Mutational analysis of a nanobody against a DUF4259 domain-containing protein

The target is a DUF4259 domain-containing protein from Bacillales.

Target sequence: MGTWGTDLWEDDFSCDVQEDWNHFMDEGMAPEKATQLILNEWLVELDDYDDDEERQPYEALLYIAVAALQLENEALQNTVKNKAIQLIDAGGDLPLWEDGDPADYEKRKKVLADFRSQLEKAKAN

Starting nanobody, numbered sequentially along the chain: EVQLVESGGGLVQPGGSLRLSCAASGFKFGGVKNIGWVRRAPGKGEELVAYLKQLIGSTDYADSVKGRFTISADISKNTAYLQMNSLRVEDTAVYYCAKRRLGGRYSFDHWGQGTLVTVSS

This is the structural model for those sequences.
């Protein structure tokens, strides 16, 4: 995975999701519709992986990214919030960091914990 | 199994045009399936020359080919294309079609065998 830091938007995958989101916002699309399109299309792409261990960290990245974008746009949905928290609790995207610098793994773990806390406090509907 | 088969390479004079094709099997283009064209010139490393993001219809090109090359896809034929116009000698390379790797913005996990493009008088 292409990364240049440990924060939420410092990897290629999350930025690619954000690019799709920003395109839809620029077109005036409602956040709920953008969410639907992104999840439907991105989850289908993840199904190309036969191995659940390979798929699961990317599913976590996807829901973390969408939850963050919804939160930034005051449009957090309970279904997205709850799924993102569930996936963080199951390890999140940490398996993608296991073969790198151990300090980065620990930093990413804290980033996920902090975001989880932010999600728990956030209003959603 | 995922397979990518390039075709359309050959010998062309400077200023000429070629259209490369990339027939895919084992997956479908469309949606978020992102496709790139990568070239390798003699004595040089890999260069991403064109990239297509299907969901939003966005394209990106290397500065060296902007205005001359166009990437596209025909979803019904499960085929991607690279239209190369105003070809120059420095465009001589083996051209590869590549399928995007999840977790890498311009990182690829499947390549075709390559098709040789030679621009020479």
């Amino acid at each position: 995975m292409g990364t240049w830091g440990t924060d939420l938007w410092e990897d290629d995958f999350s930025c690619d999701v954000q690019e799709d989101w920003n395109h839809f916002m620029d077109e005036g699309m409602a956040p709920e519709k953008a969410t639907q399109l992104i999840l439907n299309e991105w989850l289908v792409e993840l199904d190309d992986y036969d191995d659940d261990e390979e798929r699961q960290p990317y599913e976590a990245l996807l829901y973390i990214a969408v939850a963050a974008l919804q939160l930034e746009n005051e449009a957090l949905q309970n279904t997205v919030k709850n799924k993102a928290i569930q996936l963080i609790d199951a390890g999140g995207d940490l398996p993608l960091w296991e073969d790198g610098d151990p300090a980065d793994y620990e930093k990413r773990k804290k980033v996920l914990a902090d975001f989880r806390s932010q999600l728990e406090k956030a209003k959603a509907n | 199994e995922v397979q990518l088969v390039e075709s359309g390479g050959g010998l062309v004079q400077p200023g000429g045009s070629l259209r490369l094709s990339c027939a895919a099997s084992g997956f479908k283009f469309g949606g978020v399936k992102n496709i790139g064209w990568v070239r390798r010139a003699p004595g040089k490393g890999e260069e991403l020359v064109a990239y297509l993001k299907q969901l939003i219809g966005s394209t990106d090109y290397a500065d060296s080919v902007k205005g001359r090359f166009t990437i596209s896809a025909d979803i019904s034929k499960n085929t991607a294309y690279l239209q190369m116009n105003s070809l120059r000698v420095e465009d001589t390379a083996v051209y590869y079609c590549a399928k995007r790797r999840l977790g890498g913005r311009y990182s690829f996990d499947h390549w075709g065998q390559g098709t040789l493009v030679t621009v020479s008088s």

All structures and outcomes here are computed predictions, and none has been tested experimentally.

The first trial introduces F29S into the binder's CDR1, where F29 makes no stable contact with the target. Predicted binding improves over the starting design. S29 rests against target V44 and E45 and hydrogen bonds to target D48 through both its backbone and its side chain. Binder K28 and N34 also gain contacts, while V32 and K33 lose theirs. A small polar residue probably lets the loop settle against this acidic stretch, and the variant becomes the parent sequence.

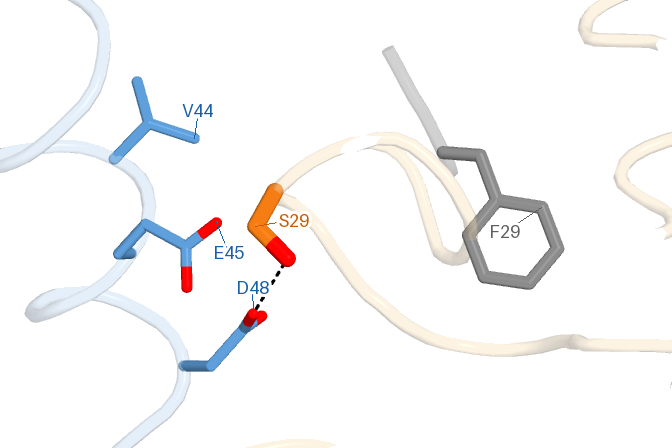
F29S with the old binder laid onto the new pose, showing the old side chain in gray, the new one in orange and target V44, E45 and D48 in blue. Here and below, any dashes link polar atoms that lie close in one sampled model; only those that persist from model to model count as bonds in the text.

S29K+K33R replaces that serine along with binder K33, which only grazes target E41. The pair seems to enhance predicted affinity. K29 keeps the contact with target V44 and trades the D48 hydrogen bonds for a salt bridge to D47, while R33 forms a salt bridge with target E41. Binder L55 and R105 gain contacts with target I38 and D12, respectively. Both new charge pairs plausibly suit the acidic surface, but this trial cannot separate the mutations. Both are carried forward.

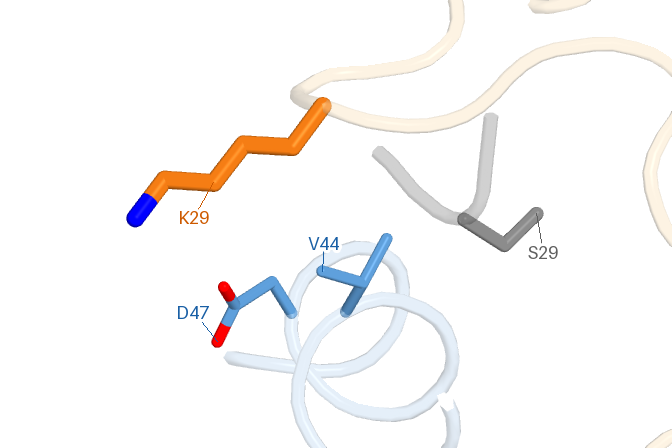
S29K beside target V44 and D47, with the old binder laid onto the new pose.

R33F replaces the binder arginine that pairs with target E41. This variant is predicted to bind worse than the parent sequence. F33 still lies against E41, but binder R105 loses its contact with target D12. An aromatic ring offers the carboxylate no complementary charge, which likely accounts for the decline.

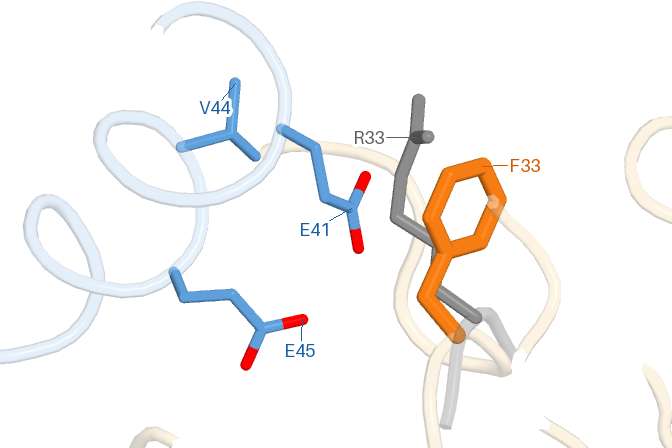
R33F with target E41, V44 and E45.

K28W+R100K alters two binder loops. In CDR1, K28 hydrogen bonds with target D47 and D48 and forms a salt bridge with D50. In CDR3, R100 pairs with target D16 and lies against W42. The double mutant underperforms the parent sequence in modelled binding. W28 contacts only target D48, and K100 has no stable partner, although binder R101 gains a salt bridge to target E54. The loss of the original charge pairs is a likely cause, with each mutation's share unresolved.

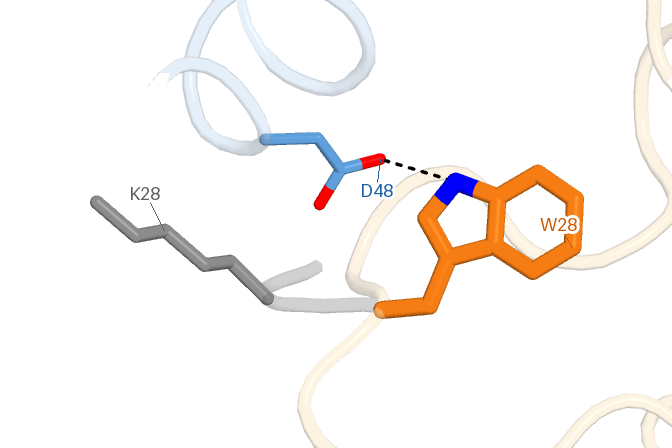
K28W beside target D48, with the old binder superposed on the new pose.

K29F restores the starting phenylalanine in place of the binder lysine that contacts target V44 and D47. According to the model, this likely diminishes binding. F29 finds no lasting contact, and although binder V32 returns to the interface, the R33 salt bridge and hydrogen bonds from K28 and N34 are lost. The bulky ring appears to push CDR1 back toward its starting arrangement.

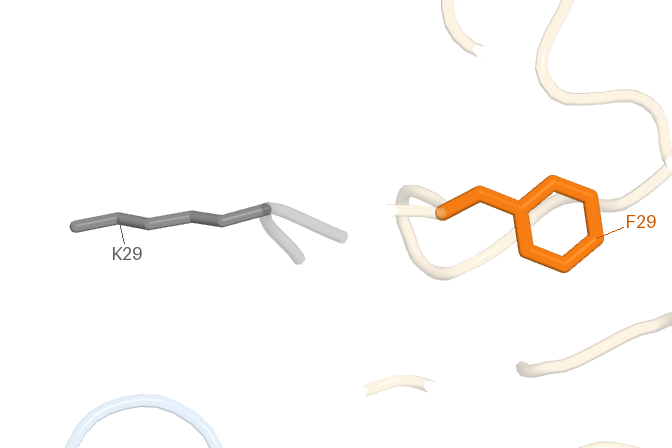
K29F with the old binder laid onto the new pose and no target residue near enough to draw.

D109S shortens a binder CDR3 residue that hydrogen bonds to target Y49. Predicted binding holds about steady. S109 only brushes Y49, and the backbone of binder L102 also loses its hydrogen bond to that tyrosine. These bonds therefore seem to contribute little, or their loss may be offset by removing a negative charge near an acidic target. The parent sequence keeps D109.

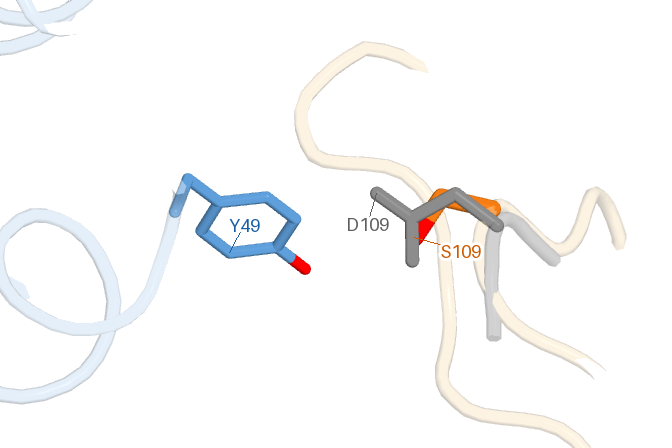
D109S with target Y49.

I56K changes a binder CDR2 residue that sits against target E19, D20, H23 and F24, with a backbone hydrogen bond to H23. The mutation seems to diminish predicted affinity sharply. The model cannot place the binder reliably, so no new contacts can be assigned. One plausible reading is that the target's H23 and F24 rings need a compact hydrophobic partner, a role that lysine fills poorly despite the nearby acids.

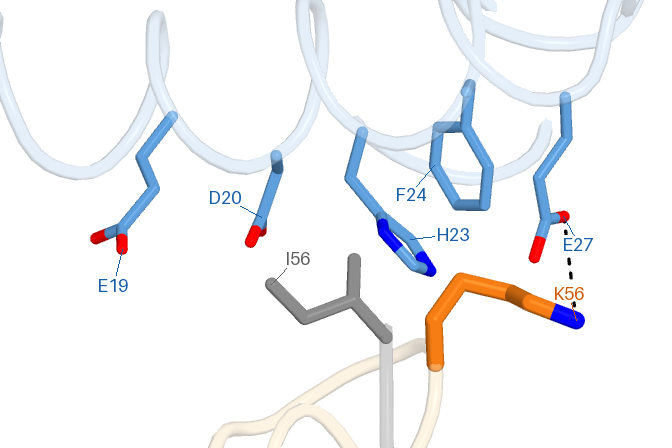
I56K with target E19, D20, H23, F24 and E27.

R33Q puts a neutral amide in place of the binder arginine that bridges to target E41. The resulting interface is predicted to bind worse. Q33 makes only glancing contact with target E41, V44 and E45, and binder L55 and R105 lose their contacts with target I38 and D12. Together with R33F, this suggests that neither polarity nor bulk substitutes for the salt bridge.

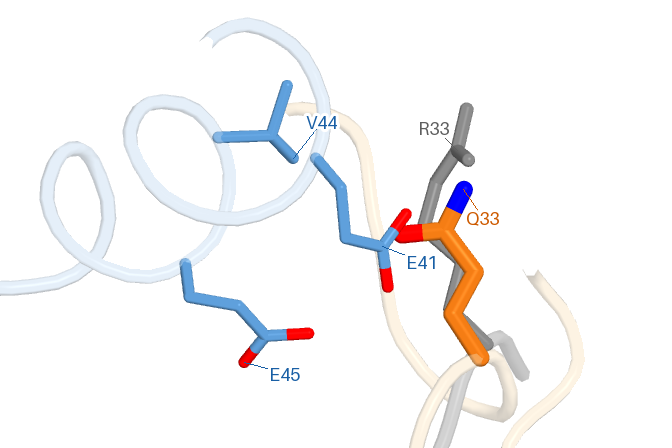
R33Q with target E41, V44 and E45.

L55H+R100Y replaces binder L55, which nestles among target D20, F24, I38 and E41, and binder R100, the partner of target D16 and W42. This variant falls far short of the parent sequence in computed binding. H55 hydrogen bonds to target D20 and still touches E41, but gives up the hydrophobic F24 and I38. Y100 makes only a backbone hydrogen bond to target Y49. Lost nonpolar packing and the lost salt bridge may both contribute, and neither mutation is tested alone.

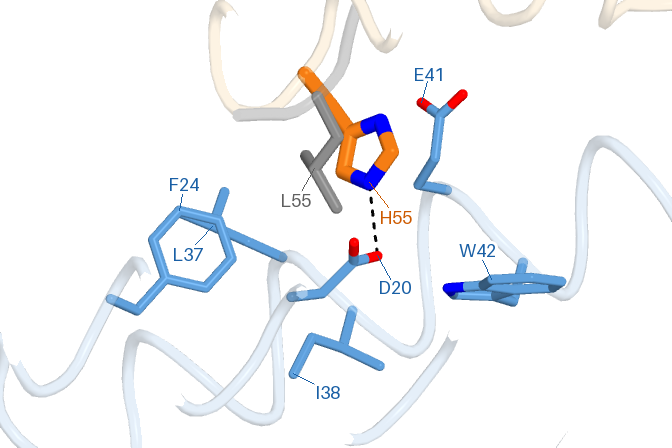
L55H with target D20, F24, L37, I38, E41 and W42.

K53N+R100H changes binder R100 together with CDR2 residue K53, which forms salt bridges with target D16, E19 and D20 and hydrogen bonds to the D16 backbone. The model indicates that the pair likely weakens binding by a large margin. N53 retains just a hydrogen bond to target D20, and H100 scarcely reaches target M1. New contacts from binder R101 and G104 do not compensate. Removing two positive charges from one acidic cluster is the probable cause, although their separate effects are unknown.

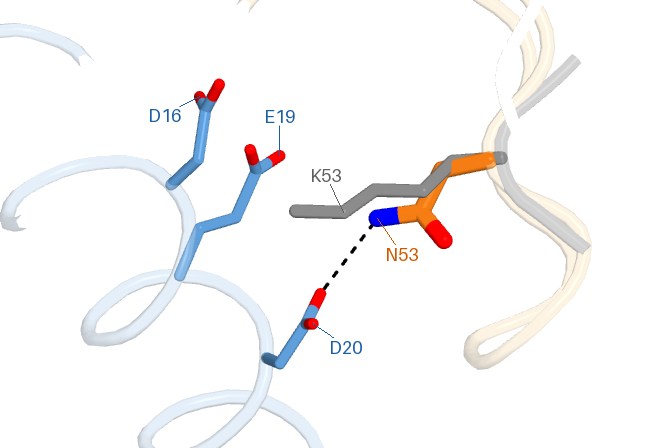
K53N with target D16, E19 and D20.

K29S is made on the parent sequence that still carries K29 and R33, with K29 touching target V44 and pairing with D47. Predicted binding improves. S29 again lies against target V44 and E45 and recovers its hydrogen bonds to D48. Binder K99 gains a salt bridge to target D48 and binder R100 adds packing against target D16, while binder L102 loses some contacts. Close hydrogen bonding thus seems more useful here than the lysine's charge. The variant becomes the parent sequence. Because it differs from the first trial's design only by K33R, the gain in the second trial can now be traced to that arginine.

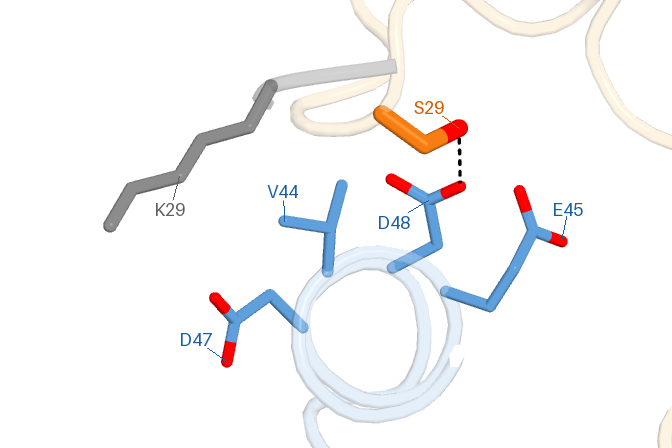
K29S with target V44, E45, D47 and D48.

S29T adds a methyl group to the binder serine that contacts target V44, E45 and D48. The mutation appears to lower predicted affinity. T29 keeps target V44 and a hydrogen bond to D48, but loses the E45 contact and the backbone hydrogen bond. Binder K99 also loses its salt bridge to target D48. The branched side chain probably prevents the close approach that serine allows.

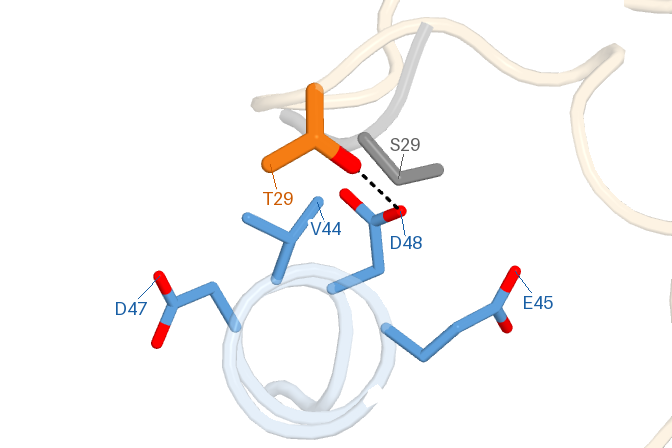
S29T with target V44, E45, D47 and D48.

R101M replaces a binder CDR3 arginine that only skims target Y49. This variant is expected to bind worse than the parent sequence. M101 touches Y49 just as lightly, so its direct contacts do not explain the result. Elsewhere, binder K99 loses its salt bridge to target D48, and binder G103 loses its backbone hydrogen bond with target G2. The arginine may act through loop shape or overall charge.

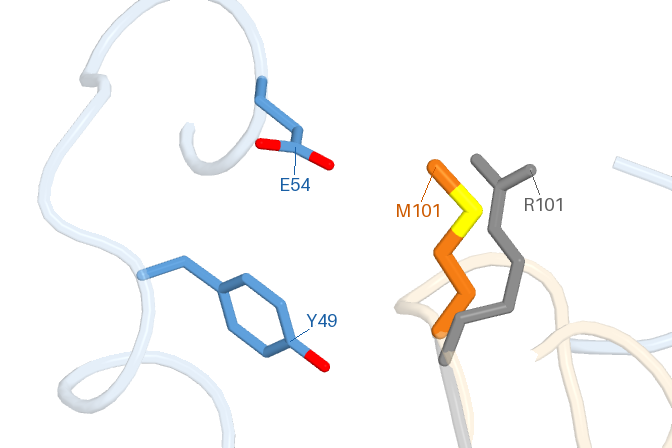
R101M with target Y49 and E54.

I56K is now applied to the parent sequence carrying S29, in which binder I56 contacts target E19, D20, H23 and F24. The variant greatly underperforms the parent sequence in predicted binding. Once more, no reliable bound arrangement emerges. The same result with either lysine or serine at binder position 29 supports a local need for hydrophobic packing at position 56.

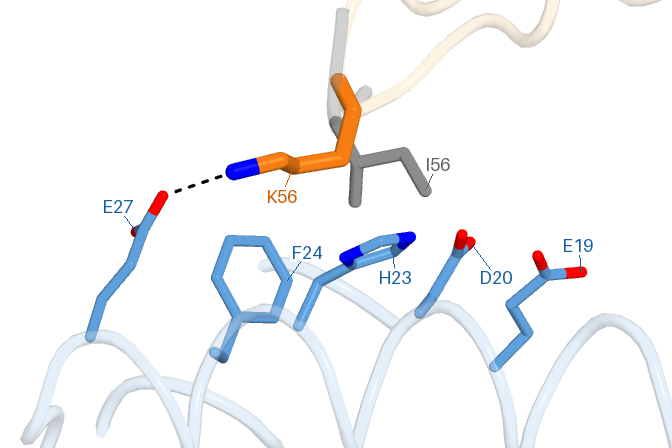
I56K beside target E19, D20, H23, F24 and E27.

R100K alone preserves the charge of the binder residue that pairs with target D16 and rests against D16 and W42. From the model's prediction, it likely diminishes binding. K100 makes only marginal contact with target D16 and none with W42, and binder K99 loses its salt bridge to target D48. Charge alone therefore seems insufficient, probably because arginine's longer reach and flat guanidinium group let it engage the carboxylate and the ring together. The mutation is not kept.

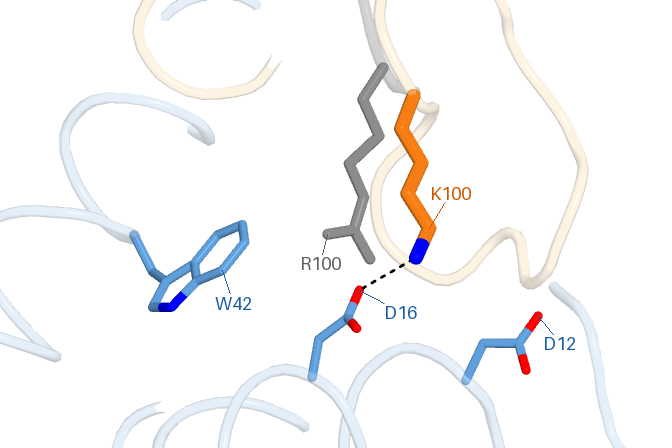
R100K with target D12, D16 and W42.

The best design overall is F29S+K33R. It is predicted to bind far better than the starting nanobody, and its interface is modelled with confidence.

Final sequence: EVQLVESGGGLVQPGGSLRLSCAASGFKSGGVRNIGWVRRAPGKGEELVAYLKQLIGSTDYADSVKGRFTISADISKNTAYLQMNSLRVEDTAVYYCAKRRLGGRYSFDHWGQGTLVTVSS

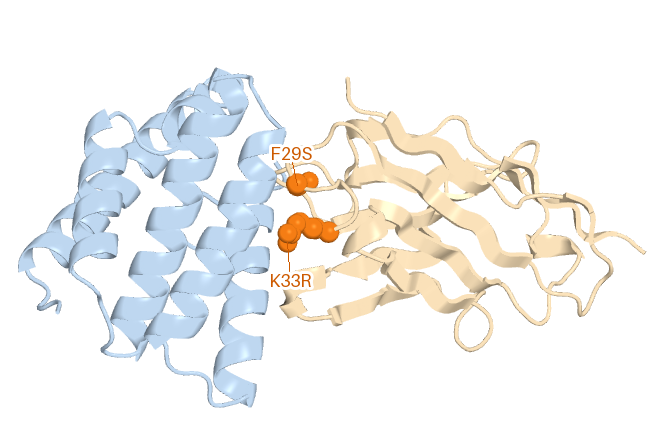
The whole final complex, with the target in pale blue, the binder in pale orange and the side chains that differ from the start as orange spheres.

The predictions favor a binder that meets this target's acidic helices with well-placed positive charges. Binder R33 pairs with target E41, binder K53 with target D16, E19 and D20, and binder R100 with target D16. Single mutations support arginine over lysine at both 33 and 100, whereas the evidence for K53 comes from its contacts and a double mutation. Binder K99 and R105 add salt bridges that no trial tests directly, and R101 is favored over methionine despite its slight contact.

Other binder positions favor uncharged side chains. Position 29 does best with a small, unbranched serine that hydrogen bonds to target D48, ahead of phenylalanine, lysine or threonine. Hydrophobic L55 and I56 cover the patch around target F24, while position 109 tolerates serine in place of aspartate. The predictions argue against adding bulk at 29, removing the interface's basic residues, or placing a positive charge at 56 simply because the target is acidic.